# A nanobody against vibriobactin-specific isochorismatase

This site on vibriobactin-specific isochorismatase from Bacilli mixes oily side chains with charged ones, across strands, a helix and loops. The chemical problem is to cover the oily parts without stripping water from polar groups and leaving them unpaired. All structures and binding effects here are computed estimates and would need testing at the bench.

Target sequence: MIWLDKTRYSAFAGTNLAILLKERNIEEVHLVGVCTDICILHTAVDAYNLGISTVIYANAVASFDAAGHDWALRHFEHTLGATVVK

Starting nanobody: QVQLVESGGGSVQAGGSLRLSCAASGNDYYIIAMGWFRQGPGKEREGVASIIIDDDRTYYTDSVKGRFTISQDNAKNTIYLQMNSLKPEDTAMYFCAGEFIEPLSDKSVRVGAYWGRGTQVTVSS

The two are predicted to dock like this:
């Protein structure tokens, strides 16, 4: 989520996204956009906690912080069990 | 692919007004939320205003409450930021950002957080 409230960076926070995904029997979300280490990261964590598979395309995400970007990509794969497509 | 394009930036004297627009383009997407962020000289990027598209809930940072109004025109996939009573402290690059859902298959979707390139707002005393 791209929010004023810095505690709600996830696309799920304060939205009907989780309900929409469940109603449509969505099993997998593909995450794109910016920032990798902020909005994408928080969204990926929420998907993980909901049992929804995630796919991240390394060339379709970006960050203002290169170190944060690289760390987040490793975190997605190694900690969250997401598929990171390079 | 979704693209966000800001417009309406410029220079004004303190006390003046400006209206920013952000148009979302592309096809086959559902907009969850959109908003405005800004980054002043030597400062970190901060949220300004945001709106939840389907129920029109709005949020503002304290420093702009009562002066700025976010609104939407769903027919045009566009949000606006009406900025009144502008102060030199409002000088910043203003960025539009959005959260979108795009169907991929029966069981998968793409969820994106997209940012525009920004529009400059300069308020002189």
């Amino acid at each position: 989520m791209i929010w004023l409230d810095k505690t709600r960076y996830s696309a799920f926070a304060g939205t009907n996204l989780a309900i929409l995904l469940k109603e449509r029997n969505i099993e997998e979300v593909h995450l794109v956009g910016v920032c990798t280490d902020i909005c994408i990261l928080h969204t990926a964590v929420d998907a993980y906690n909901l049992g929804i598979s995630t796919v991240i395309y390394a060339n379709a995400v970006a960050s203002f912080d290169a170190a944060g970007h690289d760390w987040a990509l490793r975190h997605f794969e190694h900690t969250l069990g997401a598929t990171v497509v390079k | 692919q979704v693209q966000l394009v800001e417009s309406g930036g410029g220079s004004v004297q303190a006390g003046g007004s400006l209206r920013l627009s952000c148009a979302a383009s592309g096809n086959d997407y559902y907009i969850i939320a959109m908003g405005w962020f800004r980054q002043g000289p030597g400062k970190e990027r901060e949220g300004v205003a945001s709106i939840i598209i389907d129920d029109d809930r709005t949020y503002y940072t304290d420093s702009v409450k009562g002066r700025f109004t976010i609104s939407q025109d769903n027919a045009k996939n566009t949000i606006y930021l009406q900025m009144n009573s502008l102060k030199p402290e409002d000088t910043a690059m203003y960025f539009c950002a959005g959260e979108f859902i795009e169907p991929l298959s029966d069981k998968s979707v793409r969820v994106g957080a997209y940012w525009g390139r920004g529009t400059q707002v300069t308020v002189s005393s």

Numbering runs sequentially along each chain and follows no antibody scheme. Mutations are always in the binder, and each mutant is compared with the parent, the best design so far.

## CDR3 and its neighbours

At the outset, binder residues 107 to 111 in CDR3 form backbone hydrogen bonds along target residues 27 to 32, while CDR1 and CDR2 meet the target's N-terminal loop and the start of a helix.

With isoleucine 52 to histidine and serine 108 to threonine, the predicted hold on the target stays about the same. In CDR2, Ile52 only grazes target Gly14, whereas histidine rests against target Trp3. Threonine keeps serine's contact with target Glu28 and adds His30. The extra contacts bring no evident benefit, and the parent stays.

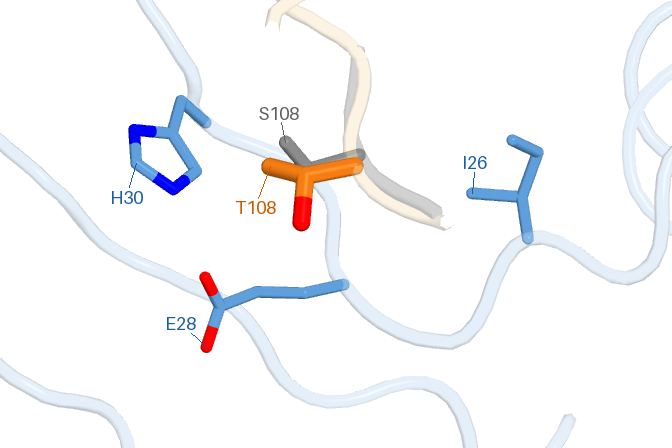
Serine 108 (gray) to threonine (orange), with target Ile26, Glu28 and His30 (blue). The close-ups each come from a single predicted structure, whose polar contacts are dashed; a bond that most other predictions lack is treated as absent in the text.

Predicted binding after aspartate 106 to glycine and tyrosine 114 to threonine is on par with the parent's. Either residue at 106 only skims target Arg24 and Ile26, and neither at 114 makes a lasting contact. Binder Arg110 slips off target His30, but the two replaced CDR3 side chains seem dispensable.

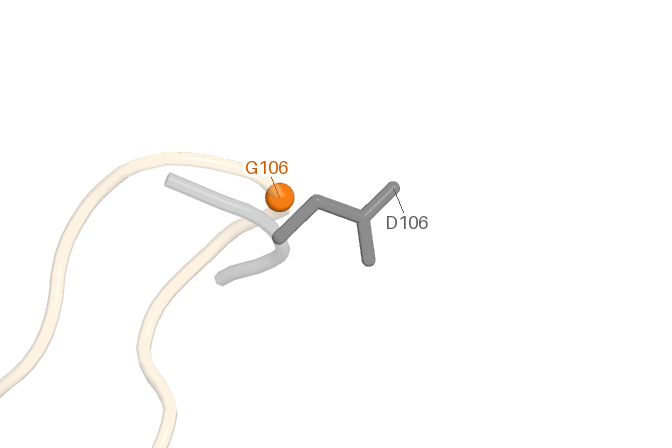
Aspartate 106 to glycine, with no target residue near enough to draw.

Alanine 33 to glutamate with valine 111 to isoleucine signals a possible gain in predicted affinity. In CDR1, alanine hardly reaches target Ile2, while glutamate forms a salt bridge with target Arg8. Isoleucine keeps valine's backbone bonds and its packing on target Leu17 and Val29, and its extra carbon reaches Leu31. Binder Glu99 loses target Ala11. Either charge pairing or fuller packing could explain the gain, and both mutations enter the parent.

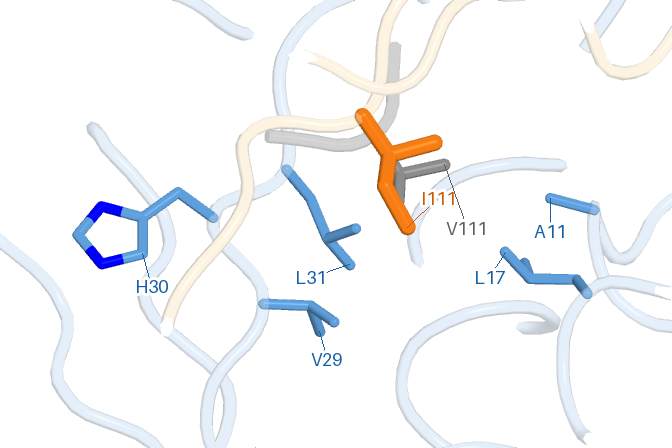
Valine 111 to isoleucine, with target Ala11, Leu17, Val29, His30 and Leu31.

Provided arginine 110 to leucine and alanine 113 to aspartate are present, the hold is predicted to tighten. Arginine packs only on target Val32 in the parent; leucine covers both His30 and Val32, plausibly suiting that surface better than a long, charged chain. Aspartate brushes target Met1 and residues 32 to 34, where alanine has no stable contact, and binder Tyr59 shifts from target Arg8 to Asp5. The pair is carried forward, with the credit undivided.

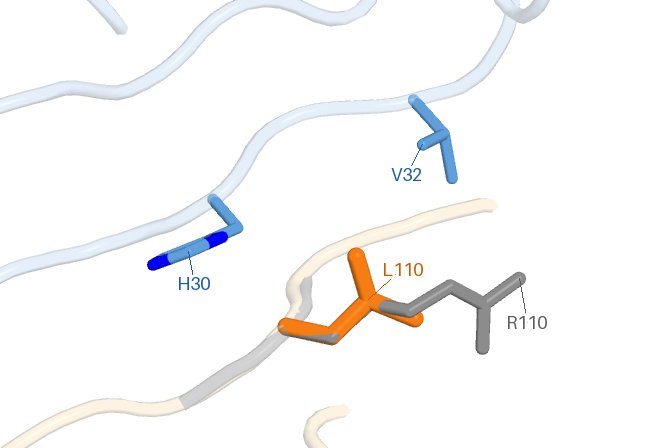
Arginine 110 to leucine, with target His30 and Val32.

## CDR2 and the helix face

After aspartate 56 to glycine, modelled binding matches the parent's. Neither residue keeps contact with the target, so this CDR2 carboxylate probably contributes little. The parent is unchanged.

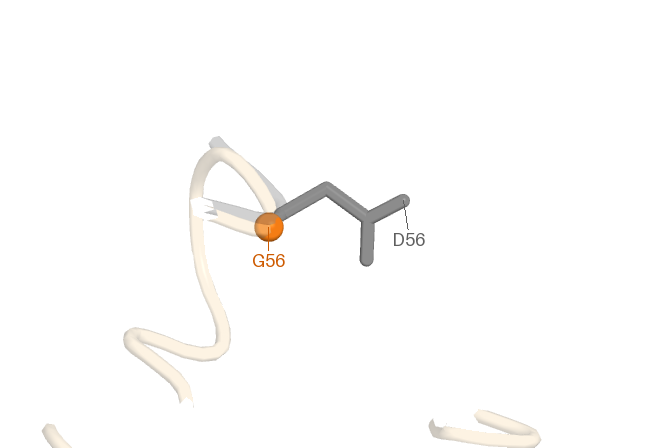
Aspartate 56 to glycine, with no target residue within drawing range.

Isoleucine 101 to phenylalanine with leucine 110 to isoleucine looks neutral for predicted affinity. Ile101 touches target Leu17, and the ring extends along the helix to Leu20 and Arg24. Meanwhile position 110 gives up target His30, and binder Phe37 loses target Ile2. Gains and losses may cancel, and neither mutation is kept.

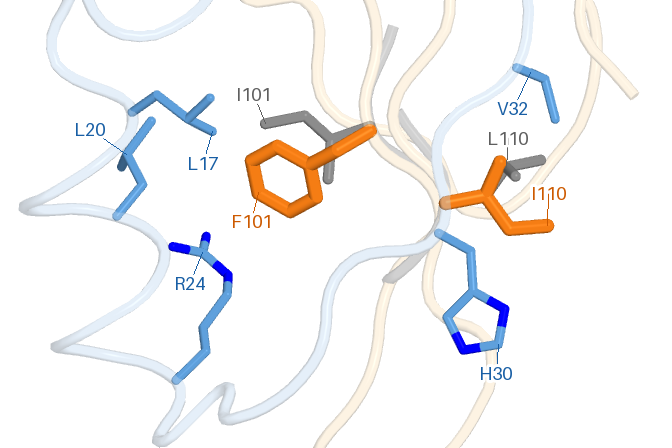
Isoleucine 101 to phenylalanine and leucine 110 to isoleucine, with target Leu17, Leu20, Arg24, His30 and Val32.

With arginine 57 to histidine and serine 108 to leucine, the hold is expected to loosen. Arg57 packs on target Gly14 and hydrogen-bonds to its backbone, despite the like charge of target Arg8 nearby. The shorter histidine loses touch altogether. Leucine meets target Glu28 as serine does, but offers an acid only hydrocarbon. Either change could be costly, and a new hydrogen bond from binder Tyr59 to target Arg8 does not compensate.

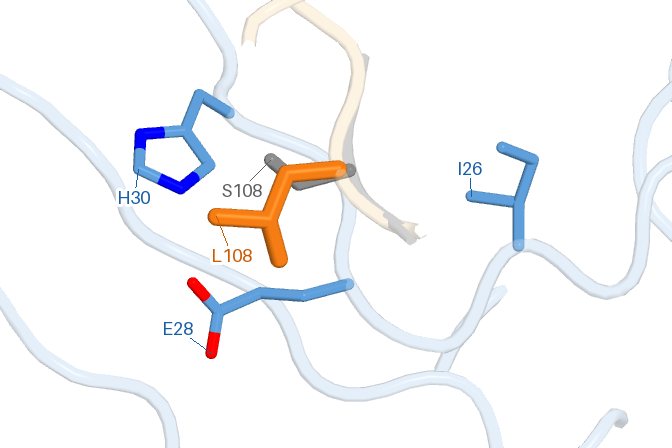
Serine 108 to leucine, with target Ile26, Glu28 and His30.

Predicted binding after serine 50 to threonine and isoleucine 101 to asparagine is worse than the parent's. Position 50 trades target Trp3 for Leu4. Asparagine only skims target Leu17 and Arg24, where isoleucine packs on Leu17. A polar amide may be a poor neighbour for that leucine, although the threonine could also be responsible.

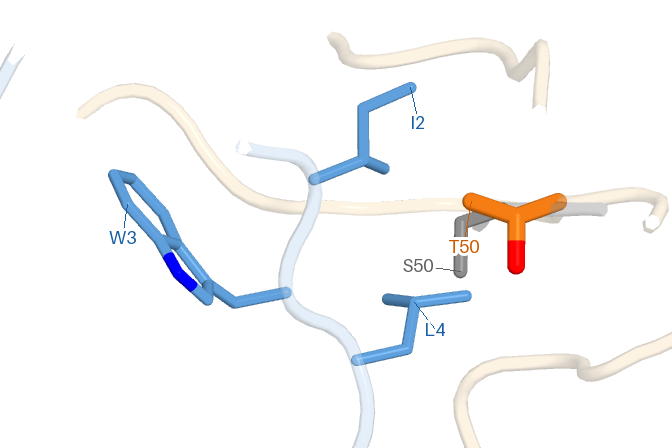
Serine 50 to threonine, with target Ile2, Trp3 and Leu4.

Tyrosine 59 to histidine registers no clear change in predicted affinity. The smaller ring keeps target Leu4 but loses Asp5, and binder Glu33 loses its salt bridge to target Arg8. Neither lost contact seems essential here. The parent keeps tyrosine.

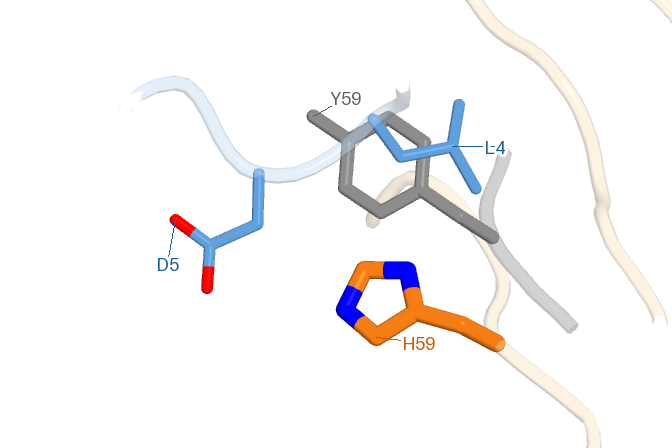
Tyrosine 59 to histidine, with target Leu4 and Asp5.

## The strand edge and the surrounding loops

With lysine 107 to histidine, the modelled hold is much as before. Lysine's salt bridge to target Glu27 gives way to packing and a hydrogen bond at the backbone of target Asn25. The main-chain bonds to target Glu27 and Glu28 survive, which may explain why the exchange is tolerated.

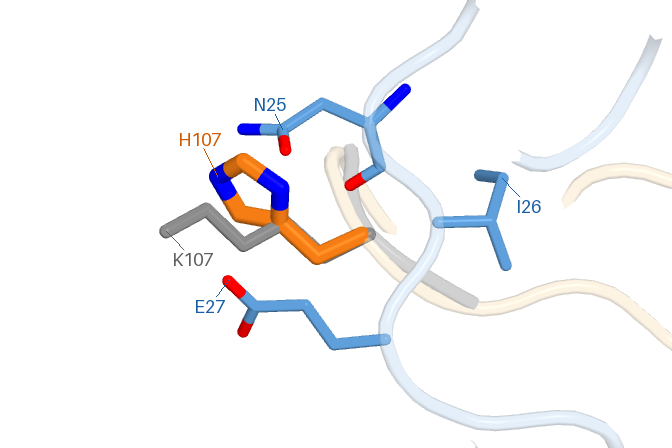
Lysine 107 to histidine, with target Asn25, Ile26 and Glu27.

Binding after tyrosine 30 to isoleucine and alanine 97 to glycine is predicted to be level with the parent's. In CDR1, tyrosine hydrogen-bonds to target Asn16 and packs on Leu20; isoleucine touches Arg24 instead. Position 97 grazes target Trp3 either way, and binder Val109 loses target Val29. The contacts do not explain why these losses cost so little.

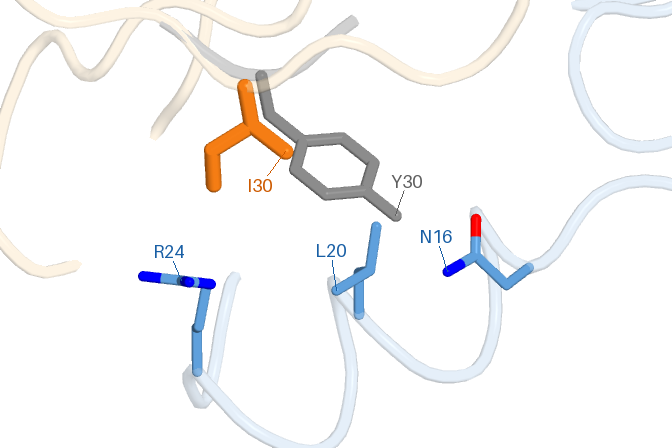
Tyrosine 30 to isoleucine, with target Asn16, Leu20 and Arg24.

Tyrosine 59 to glycine with leucine 104 to proline signals a large loss in predicted affinity. Glycine leaves target Leu4 and Asp5 almost uncovered, and proline abandons leucine's contact with target His30, merely brushing Ile26. Histidine's tolerance at 59 suggests that some bulk against Leu4 is useful, but proline may also distort CDR3, so the blame cannot be assigned.

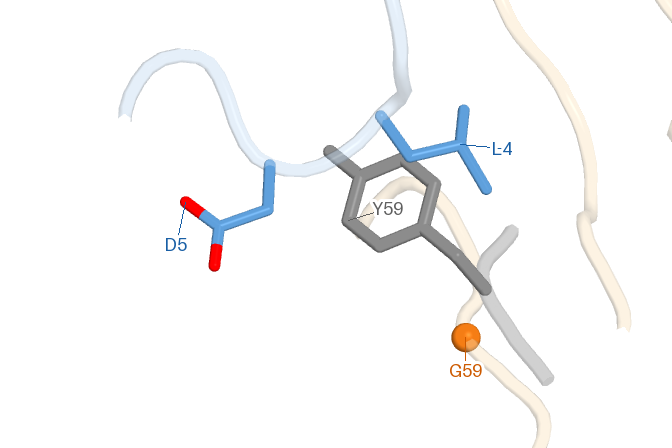
Tyrosine 59 to glycine, with target Leu4 and Asp5.

With aspartate 54 to glutamine, the hold is expected to stay steady. Both residues pack on target Asn16 and hydrogen-bond to it, so a polar partner seems sufficient, charged or not. Aspartate remains in the parent.

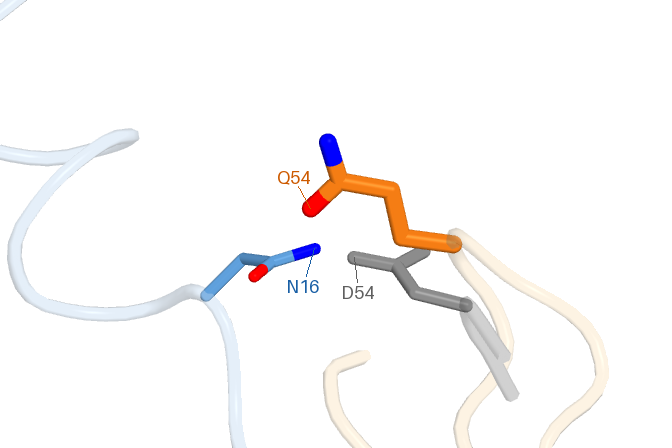
Aspartate 54 to glutamine, with target Asn16.

Computed binding after methionine 34 to valine and serine 50 to tyrosine falls below the parent's. Position 34 still skims target Trp3 and position 50 still packs on it. However, binder Glu33 loses target Arg8, and binder Tyr59 loses target Leu4 and Asp5. The large ring may displace its neighbours, or valine may alter the nanobody's core.

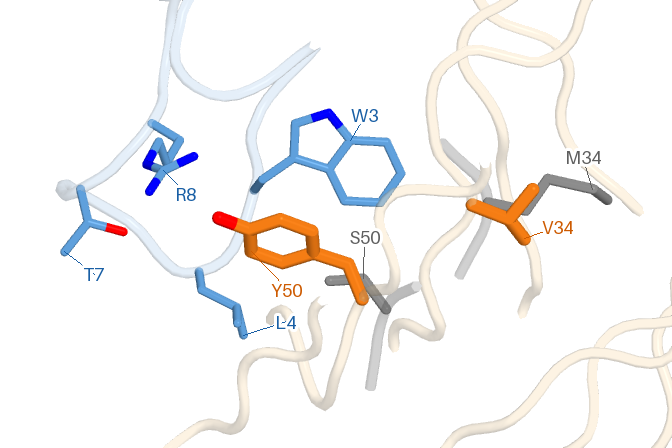
Serine 50 to tyrosine and methionine 34 to valine, with target Trp3, Leu4, Thr7 and Arg8.

## Hydrophobic contacts and the target's loop backbone

Methionine 34 to alanine, valine 109 to glutamate and isoleucine 111 to valine together point to a large drop in predicted affinity. The mutant has no reliable modelled position on the target, so its contacts are unknown. In the parent, Val109 lies against target Ile26 and Val29, where burying a charge would probably be expensive. Valine at 111 is compatible with the starting complex, though it lacks isoleucine's reach to target Leu31. Shrinking Met34, which hardly meets the target, could weaken the fold.

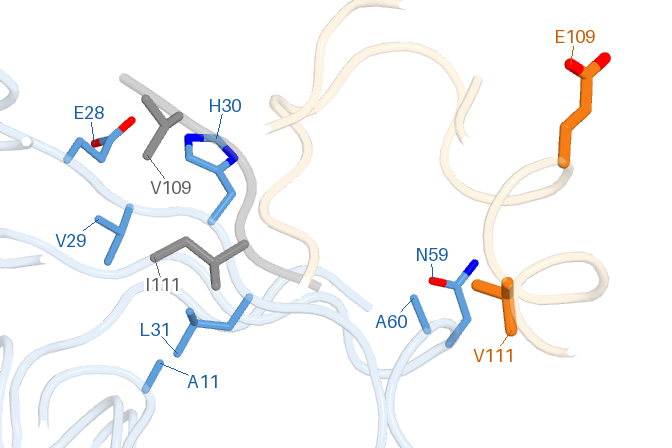
Isoleucine 111 to valine and valine 109 to glutamate, laid onto the parent's pose, with target Glu28, Val29, His30 and Leu31.

Provided isoleucine 101 to valine is present, the hold is predicted to tighten. Valine makes lighter contact with target Leu17, yet binder Val109 gains target Leu21. A smaller nonpolar residue may let CDR3 settle more closely, which would fit the lack of gain in the phenylalanine and asparagine mutants. This mutation joins the parent on its own merit.

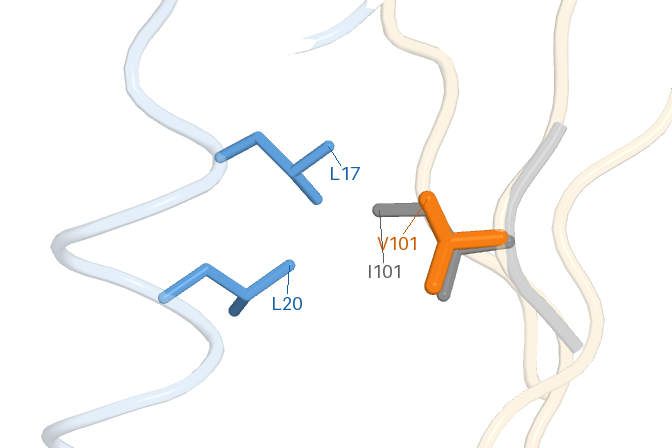
Isoleucine 101 to valine, with target Leu17 and Leu20.

Predicted binding after tyrosine 29 to phenylalanine, isoleucine 52 to arginine and lysine 107 to arginine is better than the parent's. Position 29 stays clear of the target, and Arg107 repeats lysine's contacts. Where Ile52 only skims target Arg8 and Gly14, arginine hydrogen-bonds to the backbone of Arg8, Ser10 and Ala13 and packs on Arg8 and Thr15. Its reach and multiple donors, which histidine cannot match, make it the likeliest contributor, though it is not tested alone. Binder Asp28 also gains a salt bridge to target Arg24, while binder Arg57 loses its bond to target Gly14 and binder Ile111 leaves target Leu17. All three mutations are kept.

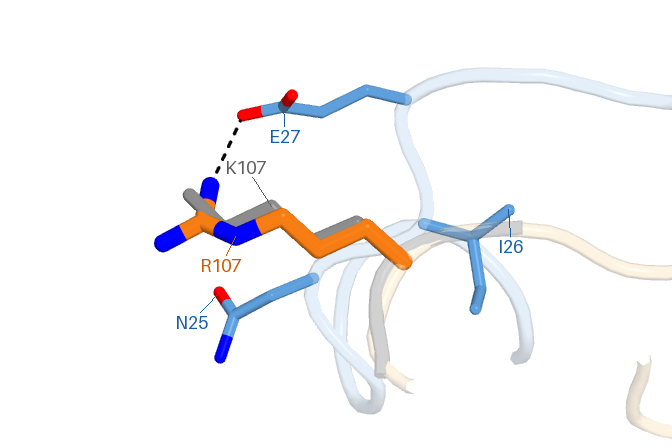
Lysine 107 to arginine, with target Asn25, Ile26 and Glu27.

## What this target wants

That last mutant is the best overall, with a confidently modelled interface and predicted binding far better than the starting nanobody's.

Final nanobody: QVQLVESGGGSVQAGGSLRLSCAASGNDFYIIEMGWFRQGPGKEREGVASIRIDDDRTYYTDSVKGRFTISQDNAKNTIYLQMNSLKPEDTAMYFCAGEFVEPLSDRSVLIGDYWGRGTQVTVSS

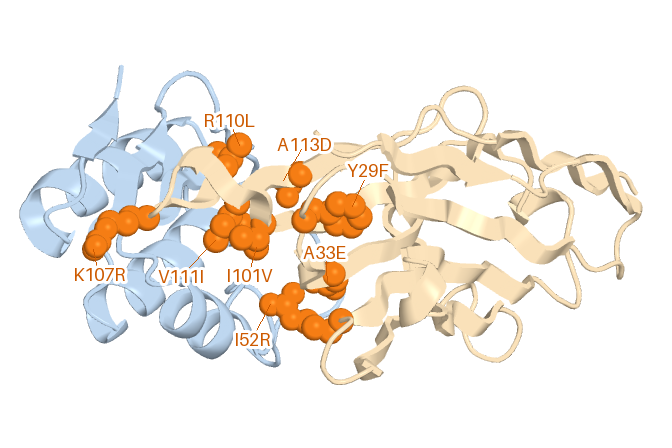
The final complex, with the target pale blue, the binder pale orange and side chains that differ from the start as orange spheres.

The predictions favor a CDR3 that pairs its backbone with target residues 27 to 32 and covers the neighbouring side chains with hydrocarbon. That means binder Val109 against target Leu21, Ile26 and Val29, binder Ile111 against target Val29 and Leu31, and leucines at binder 104 and 110 over target His30. Binder position 101 does best small and nonpolar, while 107 accepts lysine, arginine or histidine.

In CDR2, they favor arginine at 52 to engage the target's loop backbone, a polar residue at 54 beside target Asn16, and a ring at 59 over target Leu4, with Ser50 and Arg57 retained. Changes to approach cautiously, all seen only in combinations, are a charge at 109, proline at 104, glycine at 59, a polar residue at 101, leucine at 108, histidine at 57, added bulk at 50 and a smaller residue at 34.